Biochemist: How does a small protein grip a surface that combines an exposed strand, nonpolar patches and charged helices? The target is N-acetylglucosaminylphosphatidylinositol deacetylase, and the binder is an 84-residue minibinder.

Target sequence: MQLDILGVGAHPDDIELGCGATIAKEVHFGKKVGILDLTRGELGTRGTPEIRLREAKNAGEVLGISLRAQLNLRDGFFINDQDSQLEVVKVLRKYRPKIVLCNAVRDRHIDHGKGAKLVSDACFLSGLRKIDTGQEVWRPKQVYHYIQWQDMIPDFVVDVSGFLETKINAILAYKSQFYDPNSKEPETPISSKNFVESVSHRARNLGRIIGVESGEGYVATRYPAVDRISDLI

Starting binder: MGLPYPGETKDEFEDRIQRELERNLKQEIRSVEILKDEDEPGNGKILIFEVVFVDPDDPDKSIVYEYTKRYRNDRLILIIKEYQ

Predicted starting complex, target first:
């Protein structure tokens, strides 16, 4: 199977929160999208790794993804070393995505910036012939970083009008992580009703900025090449 | 779930996978079939199996996944679930 897009997150739910509407839209237009979780999210206050696995599967089905892969890097403690990079390279070479979407370059959670750097480095290394994984080399054409907890000025915004409801439904498939008025588990920064509502508010504000109903913003560390200025409308 | 136990038949392992996944995922499974069970370099192992779920919205339909699990030194290092 070859992917058009691979979404990568440090923890299960990162992708749904950061680019769930983009993914839902691309799937609607017949693109093959996969998700790679770097960790199981095992340090999360709520839920368990087993519960997170079920919730991640359900969320992926809501988005209509073609596959979900999960590495076993240590939540909170993984580092950007050769072994971790090679595990990501093996996934990249297996599925040969043209575009990689990954964690915010800087954010509140320490794993987000680490994940962004790890994935970016793996994308570069994946194109090097002397990195031997027994697979044909592949370098994704672009790597883009979604926005997470911390607001950032996006380099571009994707029109996701009509896909915000699907994004929210995918997020809410993580019943252990997000707002549940019946939960007896401890509160977290993301478990409030206000947090779930804020996801919609950000999407609508980004939509307003580009003149559409809803948007998702991205940071590019390498600018996308544009053939002609008239293609930017 | 882990690797096959010593002396565990293919059918016994498939049944154990099914029971564990049904418990963990809370979804009904029609069948599990081992497609690949091989050693890899570096004290590694690759396990590929097909899981046929009952569609929760329509019991006459199925949802099919191919699972890949890769181990190194008896530790699970990668799970892949491919929608078929």

Structural biologist: Every structure and binding effect here is computed, not measured. The binder's fourth strand pairs, backbone to backbone, with the target from Ser66 to Asn72. Its first helix and the adjoining loop meet target Arg54 and Lys57, while its third strand reaches target Glu61 and Glu87.

Biochemist: Each trial mutates the incumbent, the best binder so far. Do R72T, L78F and K81E together improve complementarity with the target?

Structural biologist: No, predicted binding worsens greatly. Binder Arg72 originally forms a salt bridge with target Glu87, Leu78 rests against target Leu71, and Lys81 pairs with the backbone of target Arg68. The variant has no reliable bound structure. Losing the salt bridge may matter, but the three effects cannot be separated.

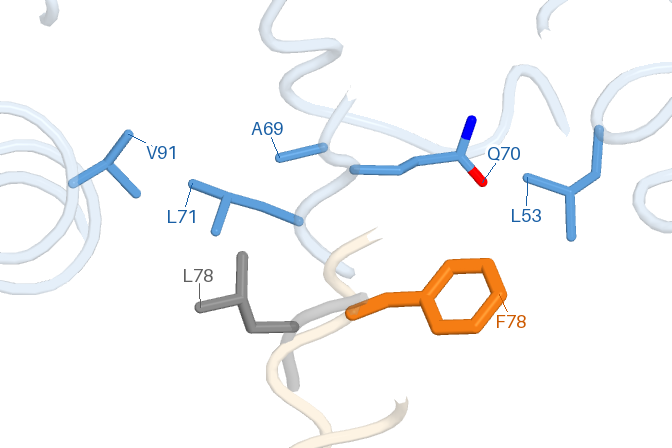
Binder L78F is shown near target Ala69, Leu71 and Val91, with the old side chain gray, the new one orange and target residues blue. Here and below, any dashes link polar atoms that lie close in one sampled model; some don't hold up in repeat predictions, and the text doesn't count them.

Biochemist: Does the Y83R variant bind more tightly than the incumbent?

Structural biologist: No, it is predicted to bind far less tightly. Binder Tyr83, at the end of the fourth strand, makes a backbone hydrogen bond with target Ser66. Arginine could make that bond too, so the contacts do not explain why the variant's placement becomes uncertain.

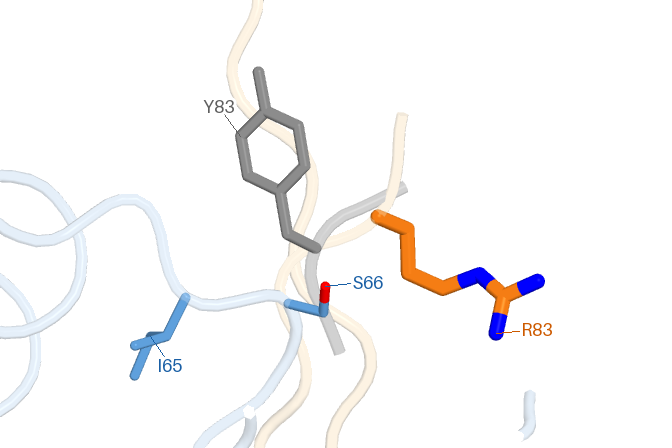
Binder Y83R is overlaid on the incumbent's pose beside target Ile65 and Ser66.

Biochemist: Would you expect E82K to destabilise the complex?

Structural biologist: Yes, I expect severe destabilisation. Binder Glu82, on the same strand, lies against target Leu67 and Tyr95 and hydrogen-bonds to the latter. Lysine reverses the charge and cannot accept a hydrogen bond from the tyrosine hydroxyl, which may be why no convincing complex emerges.

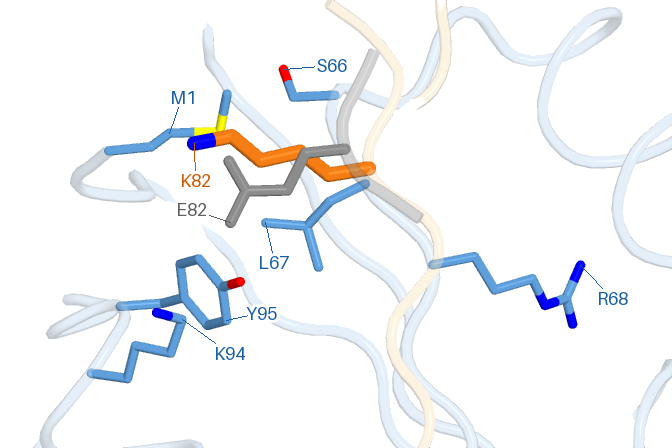
Binder E82K is overlaid on the incumbent's pose near target Leu67, Lys94 and Tyr95.

Biochemist: Is this a worse binder after I79T?

Structural biologist: Yes, its modelled binding is much worse, with no dependable pose. Binder Ile79 pairs through its backbone with target Gln70, midway along the fourth strand. Threonine keeps the branched shape but is smaller and more polar, so the pairing may need nonpolar bulk beside it.

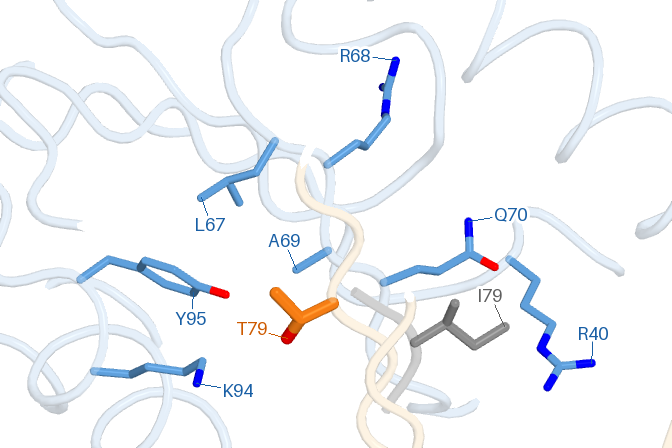
Binder I79T is overlaid on the incumbent's pose near target Arg68, Ala69 and Gln70.

Biochemist: Estimate whether combining L25W, L76H and K81Q improves, impairs or maintains binding.

Structural biologist: It likely impairs it badly, by the prediction. Binder Leu25, in the first helix, nestles against target Arg54 and Lys57, while binder Leu76 and Lys81 use their backbones to bond to target Asn72 and Arg68. Tryptophan might crowd the helix contact, but the variant cannot be placed reliably, and no single mutation can be blamed.

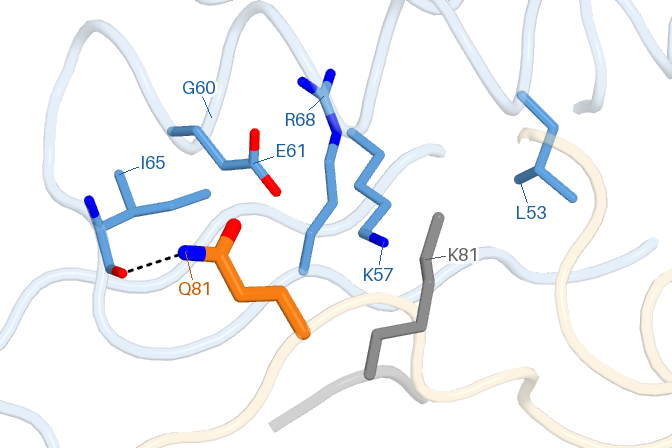
Binder K81Q is shown with target Leu53, Lys57 and Arg68.

Biochemist: Describe the binding consequence of L76Y, I77W and I79Q.

Structural biologist: Decline, and a steep one is predicted. Binder Leu76 and Ile77 make backbone bonds to target Asn72, as Ile79 does to target Gln70. Two large aromatics and a polar amide may disturb this stretch of strand, though there is no trustworthy new structure to check.

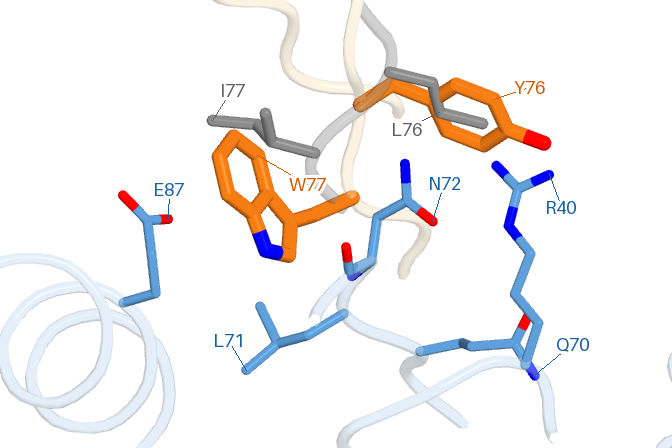
Binder L76Y and I77W are overlaid on the incumbent's pose near target Arg40, Leu71 and Asn72.

Biochemist: Do Q27W, I79L and I80W improve the fit at the interface?

Structural biologist: No, computed binding worsens sharply, and the pose is unresolved. In the incumbent, the loop residue Gln27 hydrogen-bonds to target Lys57, Ile79 pairs with target Gln70, and Ile80 sits among target Ala69, Lys94 and Tyr95. That last patch may be too tight for tryptophan, although the other mutations could contribute.

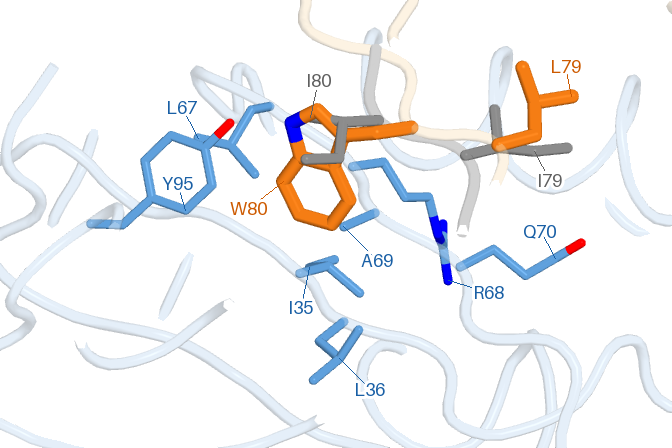
Binder I80W and I79L are overlaid on the incumbent's pose near target Ala69, Gln70 and Tyr95.

Biochemist: Does the Q27E variant hold the target more tightly than the incumbent does?

Structural biologist: Yes, more tightly in the prediction, and it becomes the incumbent. The hydrogen bond from binder Gln27 to target Lys57 becomes a salt bridge. Glutamate adds a negative charge with almost no change in size, and that attraction apparently outweighs having target Glu61 nearby.

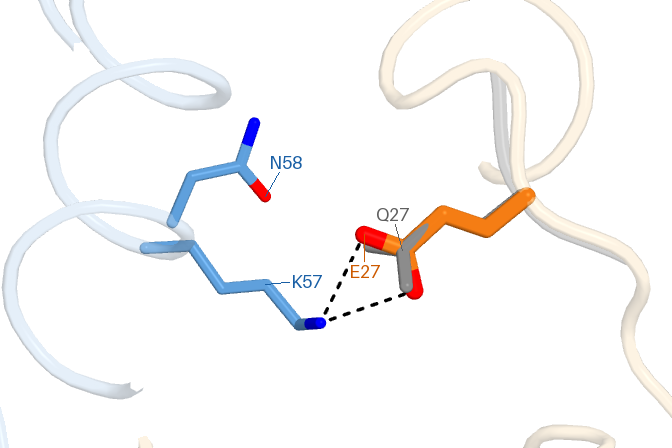
Binder Q27E is shown with target Lys57 and Asn58.

Biochemist: Would you expect L76R, L78A and Y83R to destabilise that complex?

Structural biologist: Yes, it is predicted to be far less stable, with no well-defined arrangement. Binder Leu76 bonds to target Asn72, Leu78 covers target Leu71, and Tyr83 both touches and pairs with target Ser66. Alanine would give up nonpolar contact, but Y83R has already done harm alone, so the cause is ambiguous.

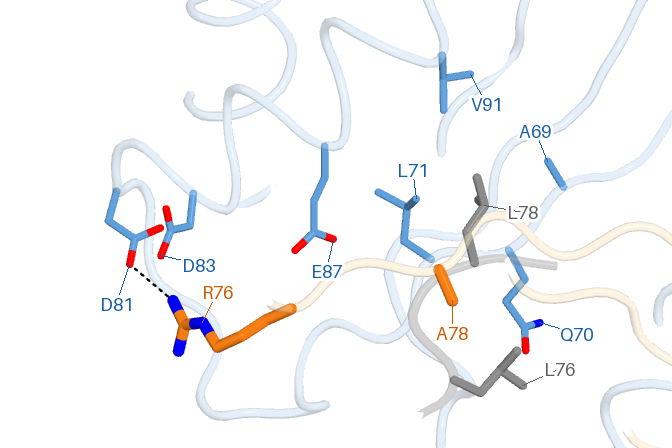
Binder L78A and L76R are shown with target Leu71, Glu87 and Val91.

Biochemist: Is the binder worse than the incumbent after K26E?

Structural biologist: No, it is predicted to bind better, so K26E joins Q27E in the incumbent. Binder Lys26, in the loop, lies against target Arg54, putting two positive charges together. Glutamate keeps that contact and forms a salt bridge, plausibly turning repulsion into attraction.

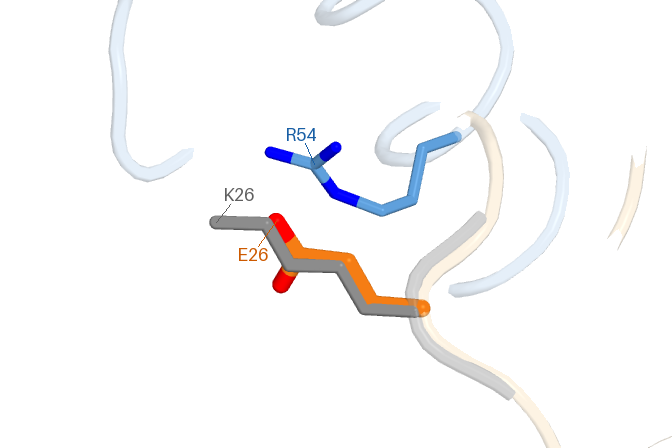
Binder K26E is shown beside target Arg54.

Biochemist: What is your estimate for Y65R, K81H and E82Q: improved, impaired or maintained binding?

Structural biologist: Likely impaired, as modelled. Binder Tyr65, on the third strand, leans on target Lys57 and hydrogen-bonds to target Glu61, whereas arginine finds no lasting contact. Binder Gln82 loses the bond to target Tyr95 and only grazes the surface. Binder His81 keeps its backbone pairing and adds contact with target Leu53.

Elsewhere, binder Tyr83 gains contact with target Lys57 and Gly60, but binder Phe53 leaves target Lys57, and binder Ile80 leaves target Lys94 and Tyr95. The losses seem to outweigh the gains, and the incumbent stays.

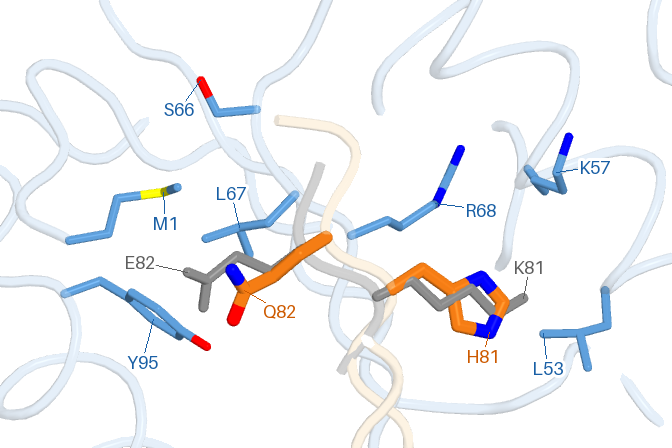
Binder K81H and E82Q are shown with target Leu53, Leu67, Arg68 and Tyr95.

Biochemist: What do V54P, K81Q and Y83R do to binding?

Structural biologist: Improvement is the prediction, and all three pass into the incumbent. Binder position 54, on the second strand, has no persistent target contact as valine or proline. Binder Gln81 keeps the backbone bond to target Arg68 and now touches target Lys57, perhaps more easily without a positive charge. Binder Arg83 still pairs with target Ser66 but loses tyrosine's packing there.

No mutation earns the credit alone. Y83R is very damaging in the starting binder, and K81Q appears in an earlier losing trial, so the surrounding sequence seems to matter.

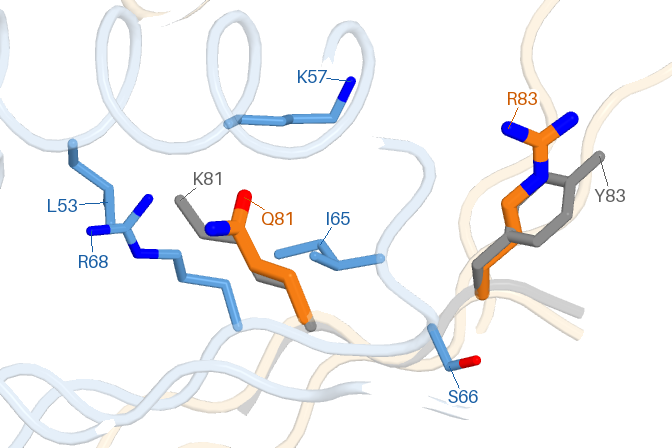
Binder K81Q and Y83R are shown with target Lys57, Ser66 and Arg68.

Biochemist: Do R72F, E82A and R83Y improve complementarity?

Structural biologist: No, predicted binding is far worse. Binder Phe72 loses the salt bridge to target Glu87. Binder Ala82 trades contacts with target Met1, Leu67 and Tyr95 for a backbone bond to target Lys57. Binder Tyr83 spreads over target residues including Lys57, Gly60 and Ile65.

The whole binder also shifts. Its Glu27, Phe53 and Tyr65 now meet target Arg54, while its Asn24 loses a hydrogen bond and its Glu26 loses packing there. One well-surrounded tyrosine apparently cannot repay the disruption.

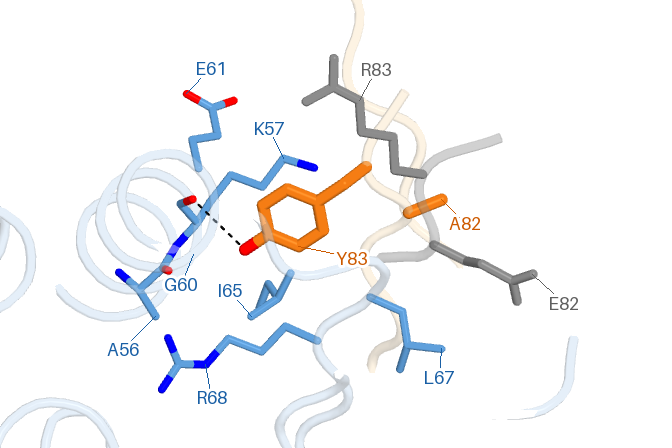
Binder R83Y and E82A are shown with target Lys57, Gly60, Ile65 and Leu67.

Biochemist: Does the variant with E26G, R75K and I80K bind more tightly than the incumbent?

Structural biologist: No, far less tightly by computation, and without a credible pose. Glycine removes the salt bridge to target Arg54. On the binder's fourth strand, Arg75 hydrogen-bonds to the backbone of target Asn72, which lysine may not reproduce, and Lys80 would bring positive charge beside target Lys94. Any of these could hurt.

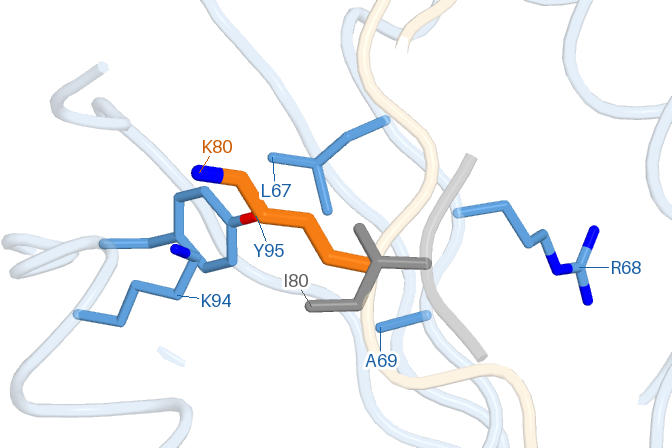
Binder I80K is overlaid on the incumbent's pose near target Ala69, Lys94 and Tyr95.

Biochemist: Would you expect L76R alone to destabilise the complex?

Structural biologist: Yes, a large loss of stability is predicted, and the binder's position becomes uncertain. Binder Leu76 bonds to target Asn72 through its backbone, which arginine shares, so that contact offers no explanation. Repulsion from target Arg40 is only a possibility.

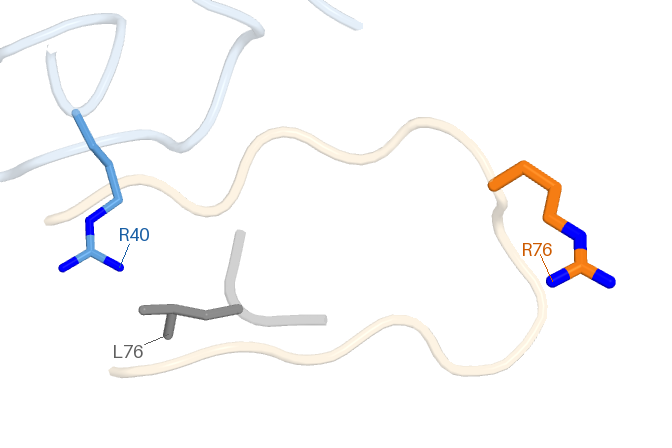
Binder L76R is overlaid on the incumbent's pose near target Arg40.

Biochemist: Which design is best overall?

Structural biologist: The one carrying K26E, Q27E, V54P, K81Q and Y83R. It is predicted to bind far better than the start, with a confidently modelled interface.

Final binder: MGLPYPGETKDEFEDRIQRELERNLEEEIRSVEILKDEDEPGNGKILIFEVVFPDPDDPDKSIVYEYTKRYRNDRLILIIQERQ

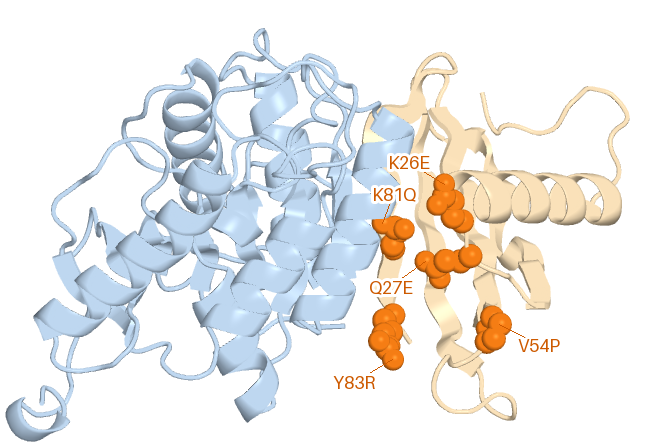
The final complex shows the target in pale blue and the binder in pale orange, with side chains that differ from the start as orange spheres.

Biochemist: So what does this target want from a binder?

Structural biologist: The predictions favor glutamates at binder positions 26 and 27, facing target Arg54 and Lys57, and each is supported by a single-mutation trial. They also favor a paired fourth strand with aliphatic side chains from 76 to 80, and Glu82 bonded to target Tyr95. Keeping binder Leu25, Tyr65 and Arg72 against the target's helices looks sensible, though that evidence comes from combined mutations. Binder Pro54, Gln81 and Arg83 are supported only as a set.

They disfavor positive charge at binder positions 76 and 82, threonine at 79, and Arg83 introduced alone into the starting sequence. Less certainly, they also disfavor bulky aromatics from 76 to 80, and new contacts gained at the cost of established ones.